User: An exposed methionine lies among leucines and alanines on a helical face of the co-chaperone DjlA N-terminal domain-containing protein from Robiginitomaculum sp. I want to understand how a minibinder fits there.

Target: MTNTRADTLIEDYGKFTPMSMNEAGALAHRVFADGAASREEAEILLGACSLFDESDLGWRHVVSQEIQRHVLDDGQMRAGAEDWLIATLASLQTPQSISLDLVQGVMLAADNATAKLGQIGLRSALSCMKAVANDAQALSAQTG

Starting binder: SYEEINREFEALEEAIDEVDAKDLTDEERQTAMMKLIPRMFSLAAKIIEVNPEAAPGLLPFYRYVEVVLSFFERN

Predicted structure:
């Protein structure tokens, strides 16, 4: 079985985690110096999110950075990349924090993404507000 | 009341799902989504009114909506 650059990154990051965001970003840049992750490599990185804690800001930064590089070329959405990203977010067992990082990062960086991505962003914002409301309701019931 | 808050969440979730189910143009989708934003701000304000302790936890929500608004305005 042939190791990809994505497998190398996962292994190397795993040895030294947690890294700072700067250290993690530099590692990823070295691993992907020859060009952005392929579709297969992007999917491997996303699948590896279960290996690291959601509080691991270095790993979250790597995933957001490398997926942005996969789907965007200098702010321009690559052919088929938006549809792939939307379908991937809908079907992934990726932690919500990582999914929010990806959607927000792409929305900030993209010049030509469609309103479908913005709709996912708005649904994510609504979910964020709902979680806060549920937590506040639970805490209110305890105080007294 | 939390009952009113929960009903509005359900209504907003249903509204987004209804837009998602339609075969809309990009402009139509953007217009539909932007109409929901004032309702989401009103809901956030109602949550804070009912429970002021919720206000710090809503900072990420306001940031996400600002990102979405900026995104829609660029397109």
């Amino acid at each position: 079985m042939t190791n990809t650059r994505a497998d190398t990154l996962i292994e190397d990051y795993g040895k030294f985690t947690p890294m700072s965001m700067n250290e993690a970003g530099a590692l990823a840049h070295r691993v992907f110096a020859d060009g952005a992750a392929s579709r297969e490599e992007a999917e491997i990185l996303l699948g590896a999110c279960s290996l690291f804690d959601e509080s691991d800001l270095g790993w979250r930064h790597v995933v957001s950075q490398e997926i942005q590089r996969h789907v965007l070329d200098d702010g321009q959405m690559r052919a088929g990349a938006e549809d792939w990203l939307i379908a991937t977010l809908a079907s992934l067992q990726t932690p919500q924090s990582i999914s929010l990082d990806l959607v927000q990062g792409v929305m900030l960086a993209a010049d030509n993404a469609t309103a479908k991505l913005g709709q996912i962003g708005l649904r994510s914002a609504l979910s964020c507000m709902k979680a806060v409301a549920n937590d506040a309701q639970a805490l209110s019931a305890q105080t007294g | 009341s939390y009952e009113e808050i929960n009903r509005e969440f359900e209504a907003l979730e249903e509204a987004i799902d209804e837009v998602d189910a339609k075969d809309l143009t990009d402009e139509e989708r953007q217009t539909a989504m932007m109409k929901l934003i004032p309702r989401m701000f009103s809901l956030a304000a109602k949550i804070i009114e009912v429970n002021p302790e919720a206000a710090p936890g809503l900072l990420p929500f306001y940031r996400y909506v600002e990102v979405v608004l900026s995104f829609f305005e660029r397109n």

Reply: That residue is the target's Met129. All structures and binding effects here are computed, and none is measured. The binder has three helices and 75 residues, so every residue numbered 100 or above belongs to the target. Each variant is built from and compared with the incumbent, the best design so far.

User: What happens with methionine 33 to lysine, valine 68 to leucine and phenylalanine 71 to isoleucine?

Reply: This variant underperforms in silico. On the third helix, Phe71 lies across Met107, Ala113, Thr114 and Gly118, whereas Ile71 keeps only Met107. Leu68 trades Met107, Gly121 and Leu122 for Gly118. Lys33 keeps its neighbours but puts a charge beside Leu122. Any of these could contribute.

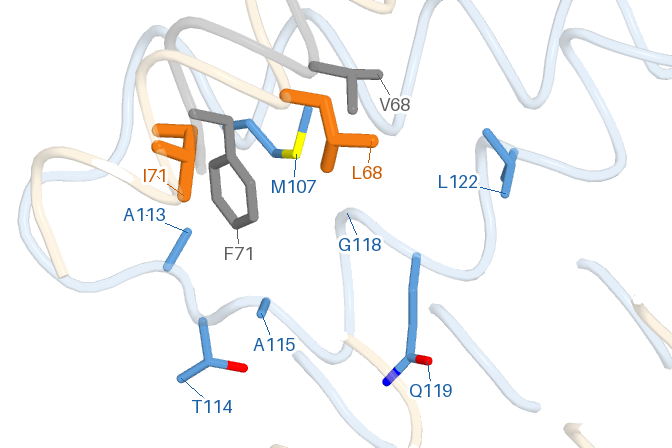
Phenylalanine 71 to isoleucine and valine 68 to leucine near Met107 and Gly118, with old side chains gray, new ones orange and target residues blue. In every panel, a dashed line is a polar contact in that particular model; some don't hold up in repeat predictions, and the text doesn't count them.

User: And leucine 12 to isoleucine, leucine 43 to isoleucine and isoleucine 47 to tryptophan?

Reply: The modelled interface deteriorates. Both new isoleucines keep their partners, Leu126 and Met129 respectively. On the second helix, Trp47 retains Ala133 but leaves Met129, and Phe9 loses Ala133, suggesting that the large ring crowds this patch.

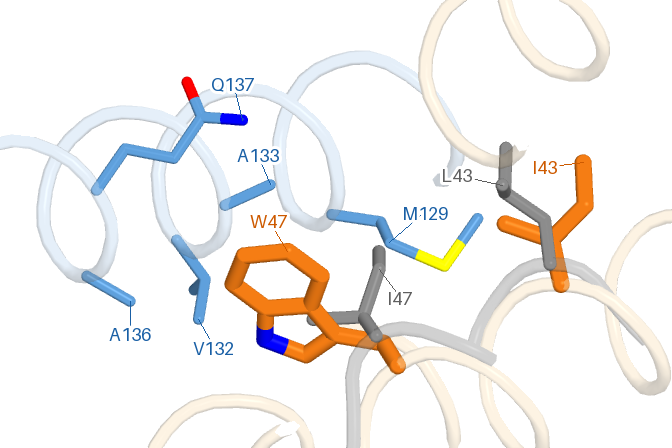
Isoleucine 47 to tryptophan and leucine 43 to isoleucine beside Met129 and Ala133.

User: How about methionine 40 to tryptophan, asparagine 51 to serine and tyrosine 64 to valine?

Reply: In silico, it ties with the incumbent. Trp40 adds Met129 to the methionine's contacts with Leu122, Ala125 and Leu126. Val64 holds Leu100 and Gln104 but gives up Ala125 and Cys128, while loop position 51 stays peripheral. Gains and losses may cancel.

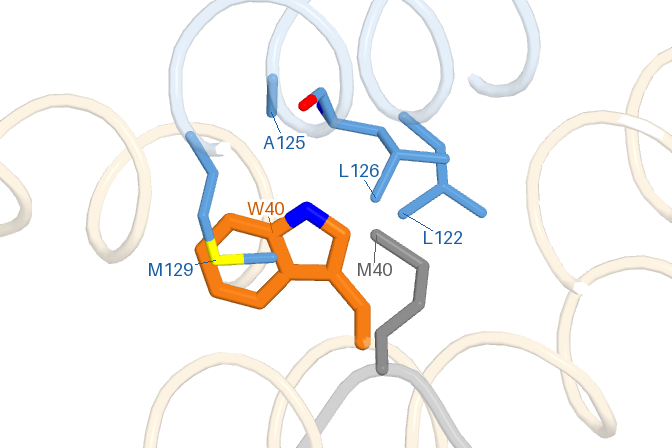
Methionine 40 to tryptophan among Leu122, Ala125, Leu126 and Met129.

User: What of phenylalanine 9 to glutamine, methionine 40 to lysine and isoleucine 47 to serine?

Reply: The modelled interface deteriorates sharply, and no reliable binding arrangement emerges. The original side chains together cover the hydrophobic strip from Leu122 to Ala133. Polar or charged replacements probably cover it poorly, though no single mutation can be blamed.

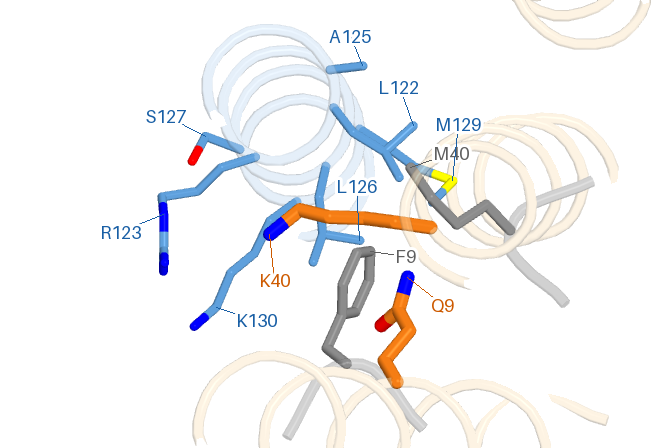
Methionine 40 to lysine and phenylalanine 9 to glutamine, overlaid on the incumbent's pose near Leu126 and Met129.

User: Suppose we take arginine 29 to tyrosine, glutamine 30 to arginine and alanine 54 to leucine?

Reply: That combination underperforms in silico. Arg29, on the second helix, rests against Ala115 and Lys116 and hydrogen-bonds to Gln119; tyrosine keeps only Ala115. Ile16 also loses its backbone hydrogen bond to Gln119. Arg30 remains marginal, and Leu54's firmer packing on Val132 and Ala136 apparently cannot compensate.

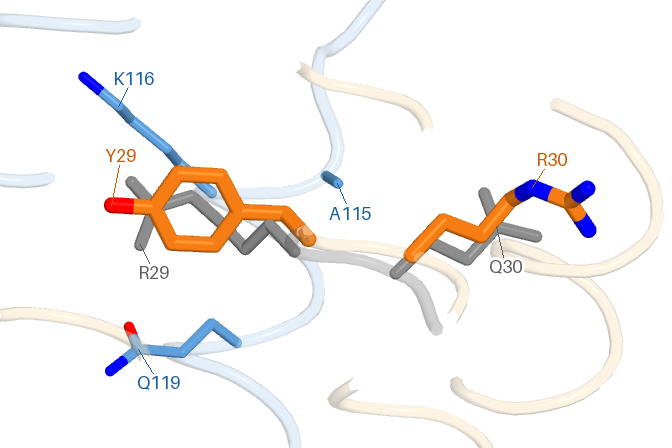
Arginine 29 to tyrosine and glutamine 30 to arginine near Ala115, Lys116 and Gln119.

User: And aspartate 17 to tyrosine, methionine 33 to tyrosine and isoleucine 47 to phenylalanine?

Reply: Against the incumbent, the modelled interface deteriorates. Tyr17, on the first helix, cannot make the aspartate's salt bridge with Arg123. Tyr33 keeps Gln119 and Leu122, but the hydrogen bonds from Ile16 and Arg29 to Gln119 vanish. Phe47 moves off Met129 toward Val132 and Ala136. The lost polar pairings plausibly matter.

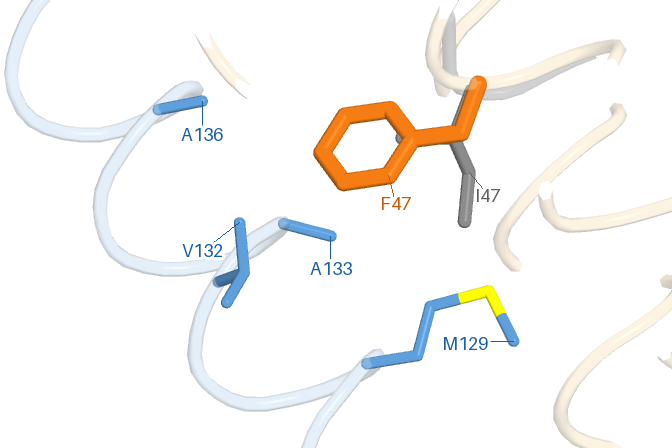
Isoleucine 47 to phenylalanine near Met129, Val132, Ala133 and Ala136.

User: What about phenylalanine 9 to threonine, alanine 54 to tyrosine and leucine 58 to tryptophan?

Reply: The modelled interface holds about level. Thr9 keeps Lys130 but abandons Leu126, Met129 and Ala133. Meanwhile Tyr54 settles onto Val132 and Ala136, and Trp58 preserves the leucine's contacts with Met129 and Val132. Extra bulk on the third helix may offset the missing ring.

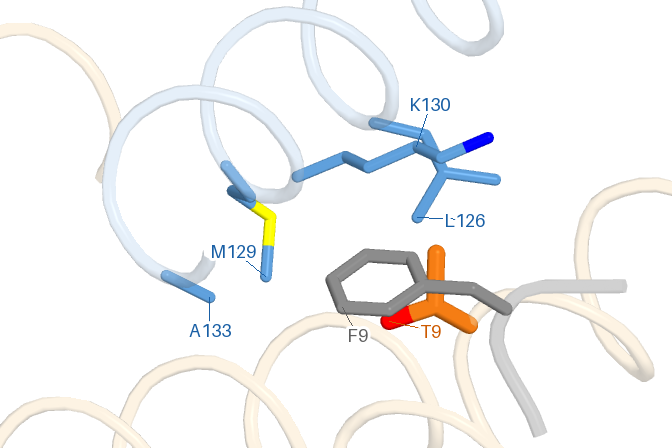
Phenylalanine 9 to threonine beside Leu126, Met129, Lys130 and Ala133.

User: How do tyrosine 2 to tryptophan, asparagine 6 to aspartate and isoleucine 16 to phenylalanine fare?

Reply: They make no clear difference in silico. Along the first helix, Trp2 extends from Gln137 onto Ala133 and Ala136, and Phe16 adds Leu122 and Leu126 while losing the backbone hydrogen bond to Gln119. Asp6, like asparagine, only grazes Gln137. Broader contact alone does not guarantee a predicted gain.

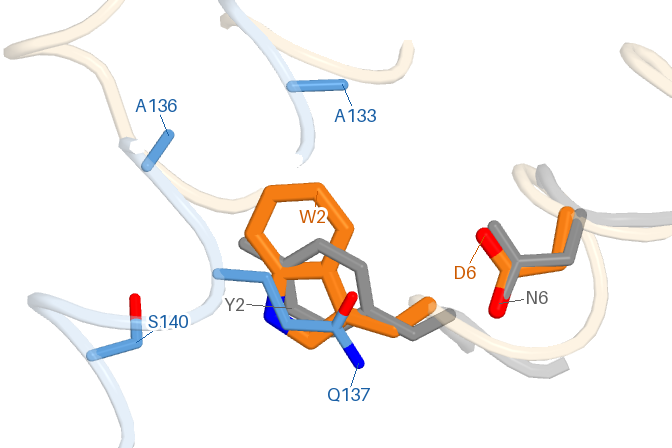
Tyrosine 2 to tryptophan and asparagine 6 to aspartate near Ala133, Ala136 and Gln137.

User: And tyrosine 2 to tryptophan with aspartate 26 to glutamate and tyrosine 64 to phenylalanine?

Reply: This variant outperforms in silico and becomes the incumbent, carrying all three mutations forward. Phe64 leaves Ala125 and Cys128, keeps Leu100 and Gln104, and reaches Val103, Met107, Gly118, Gly121 and Leu122. Glycines have no side chain, so they plausibly leave a hollow for the ring. Trp2 spreads from Ala133 to Ser140, Asn6 gains a hydrogen bond to Gln137, and Glu26 preserves the hydrogen bond to Ala115's backbone. The credit cannot be divided.

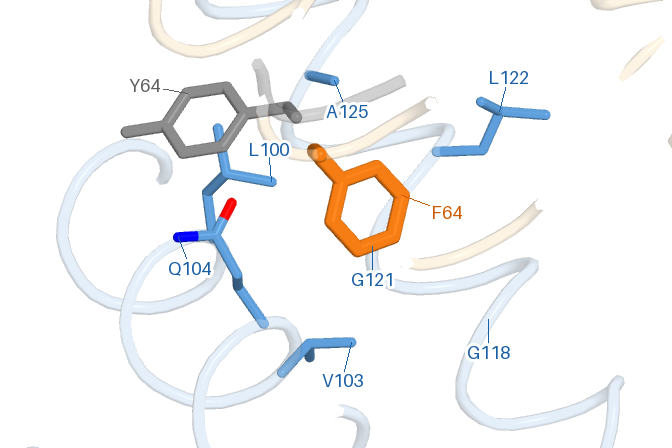
Tyrosine 64 to phenylalanine among Leu100, Val103, Gly121 and Leu122.

User: What follows from glutamate 13 to serine, isoleucine 37 to methionine and phenylalanine 64 to asparagine?

Reply: It underperforms in silico by a wide margin. Ser13 forfeits the salt bridge with Lys130. Asn64 hydrogen-bonds to Gly121's backbone but packs only against Leu100 and Ala125, probably leaving the hollow underfilled. Met37 keeps the isoleucine's contact with Leu122.

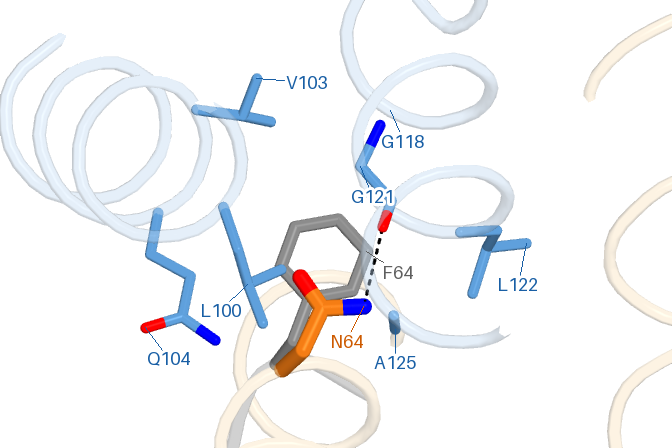
Phenylalanine 64 to asparagine near Leu100, Gly121 and Ala125.

User: How about phenylalanine 61 to leucine, phenylalanine 64 to tryptophan and phenylalanine 71 to methionine?

Reply: Here the modelled interface deteriorates. Trp64 hydrogen-bonds to Gly118's backbone and lies on Gly121, Leu122 and Ala125, but leaves Leu100, Val103, Gln104 and Met107, perhaps because it is too large to seat as phenylalanine does. Met71 swaps Ala113 and Thr114 for Ala115, while Leu61 stays on Met129.

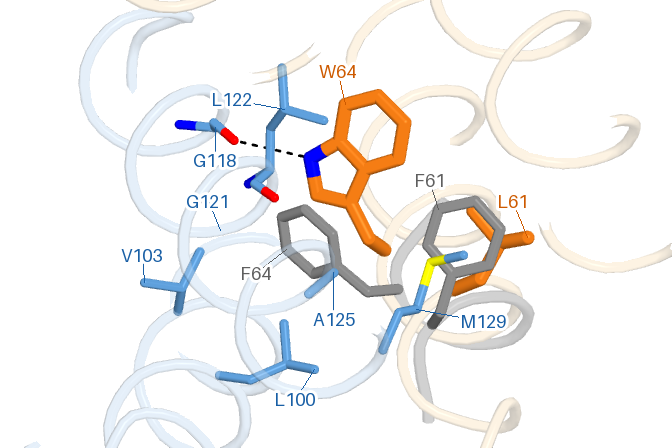
Phenylalanine 64 to tryptophan and phenylalanine 61 to leucine near Gly121, Leu122 and Met129.

User: And arginine 29 to asparagine, again with phenylalanine 61 to leucine and phenylalanine 64 to tryptophan?

Reply: The variant underperforms badly in silico. Trp64 again misses Val103 and Met107, and Leu61 keeps Met129. The short Asn29 touches only Ala115, losing Lys116 and the hydrogen bond to Gln119. Since the drop is steeper even with Phe71 intact, the arginine's reach probably counts.

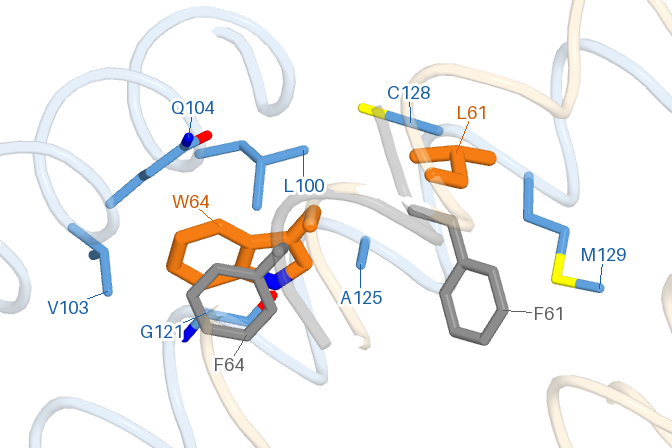
Phenylalanine 64 to tryptophan and phenylalanine 61 to leucine near Leu100, Ala125 and Met129.

User: What about isoleucine 16 to phenylalanine, methionine 33 to leucine and proline 38 to serine?

Reply: The modelled interface improves, and these mutations join the incumbent. Phe16 adds Gln119 and Leu122 to the isoleucine's Arg123 and Leu126. Leu33 keeps Ala115, Gln119 and Leu122 but releases Gly118. Ser38 makes no lasting target contact, though removing a proline may steady the second helix. Phe16 appeared earlier in a tied variant, so any benefit from it may depend on its surroundings.

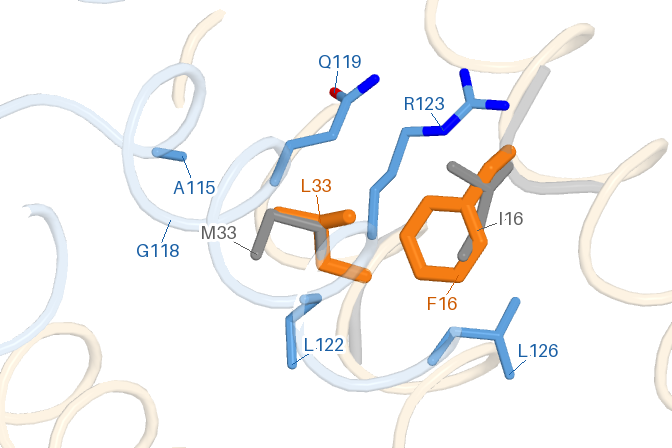
Methionine 33 to leucine and isoleucine 16 to phenylalanine around Gln119, Leu122 and Leu126.

User: And phenylalanine 61 to methionine, phenylalanine 64 to glutamine and phenylalanine 71 to tyrosine?

Reply: In silico, this set underperforms. Gln64 hydrogen-bonds to Gln104 but loses Val103 and Met107. Tyr71 gains a hydrogen bond to Ala113's backbone and leaves Ala115, while Met61 adds Ala125. The new hydrogen bonds seem a poor exchange for a ring in the hollow.

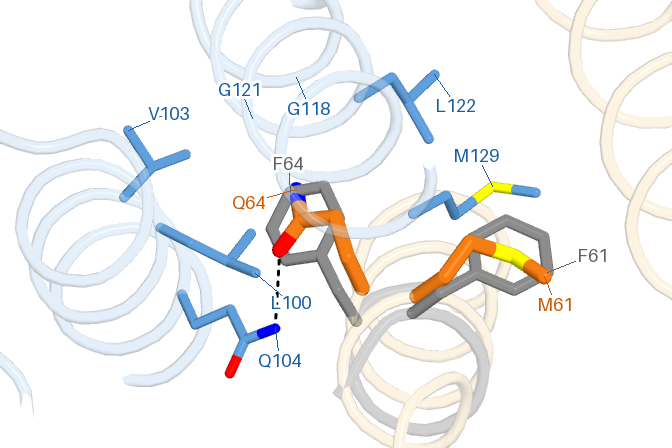
Phenylalanine 64 to glutamine and phenylalanine 61 to methionine near Val103, Gln104 and Met129.

User: What happens with glutamate 10 to aspartate, lysine 46 to glutamine and glutamate 53 to serine?

Reply: The modelled interface is essentially unchanged. None of the original residues holds the target steadily, and among the replacements only Asp10 brushes Lys130. Asp20 picks up polar bonds to Gln119 and Arg123 without evident benefit.

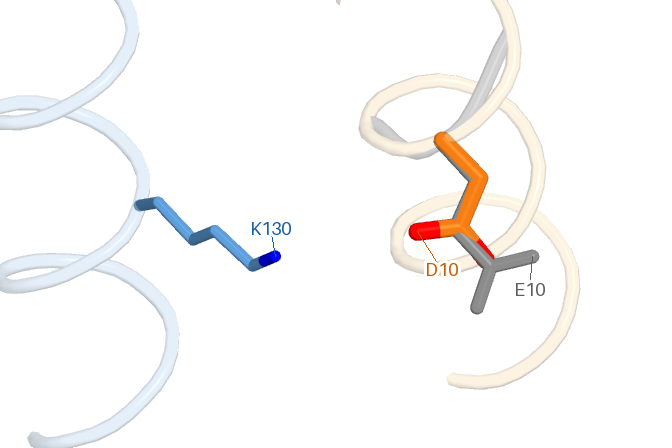
Glutamate 10 to aspartate near Lys130.

User: How about tryptophan 2 to methionine, glutamate 26 to isoleucine and leucine 58 to methionine?

Reply: It matches the incumbent in silico. Met2 keeps Gln137 but drops Ala133 and Ala136, Ile26 lets go of Thr114 and Ala115, and Met58 stays on Met129 and Val132. The lost contacts lie at the ends of the site and appear dispensable here.

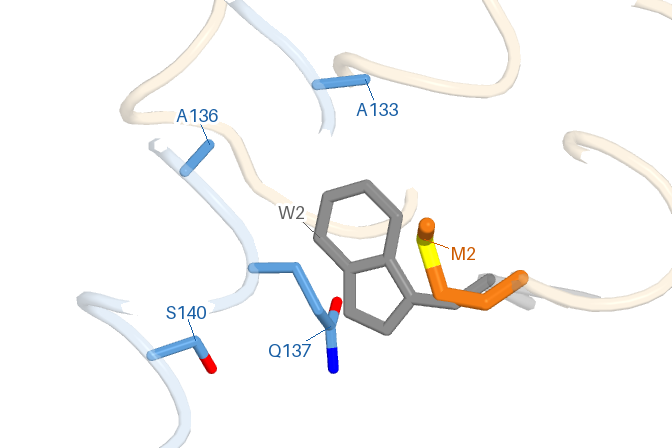
Tryptophan 2 to methionine near Ala133, Ala136 and Gln137.

User: And serine 1 to glycine, arginine 63 to asparagine and phenylalanine 64 to tyrosine?

Reply: The modelled interface neither improves nor deteriorates appreciably. Position 1 stays off the target, and position 63 only skims Gln104. Tyr64 sits much like phenylalanine, losing Met107 but hydrogen-bonding to Gly118's backbone. Either ring seems acceptable, so removing the hydroxyl need not explain the earlier gain.

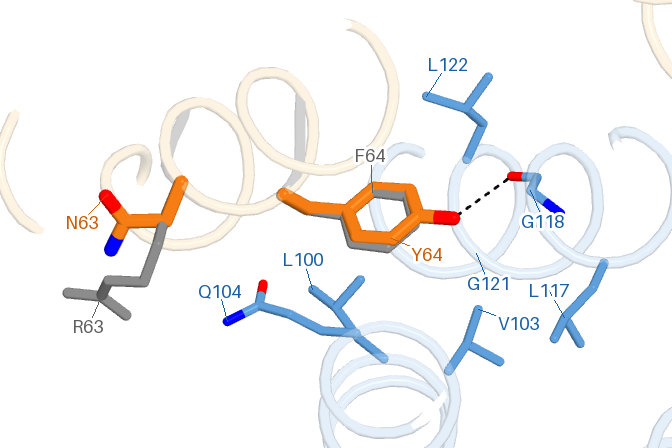
Phenylalanine 64 to tyrosine and arginine 63 to asparagine near Gln104, Gly118 and Gly121.

User: Which design comes out best overall?

Reply: The incumbent carrying Trp2, Phe16, Glu26, Leu33, Ser38 and Phe64. It far outperforms the starting binder in silico, with a confidently predicted interface.

Its sequence: SWEEINREFEALEEAFDEVDAKDLTEEERQTALMKLISRMFSLAAKIIEVNPEAAPGLLPFYRFVEVVLSFFERN

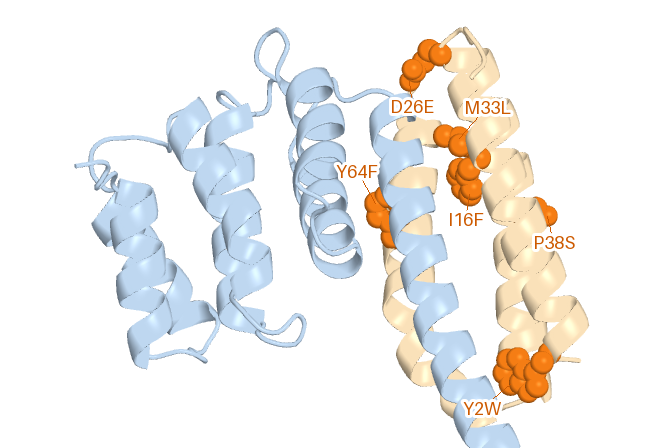
The final complex, with the target pale blue, the binder pale orange and side chains that differ from the start as orange spheres.

User: So what does this target want from a binder?

Reply: The predictions favor a hydrophobic centre with polar partners along its edge, although mutations come in groups and individual roles are inferred. Position 64 suits phenylalanine or tyrosine in the hollow by Val103 and Gly121, with Phe71 nearby over Met107. Phe16, Leu33 and Ile37 cover Leu122, while Phe9, Met40, Leu43, Ile47, Leu58 and Phe61 line the strip from Ala125 to Ala133. At the edge, the models favor keeping Glu13 against Lys130, Asp17 against Arg123 and the long Arg29 against Gln119.

They disfavor tryptophan or polar amides at 64, aromatic bulk at 47, losing the ring at 71, and making several central positions polar at once. Positions 2 and 26 tolerate other side chains, as do those that scarcely meet the target, including 1, 10, 46, 53 and 63.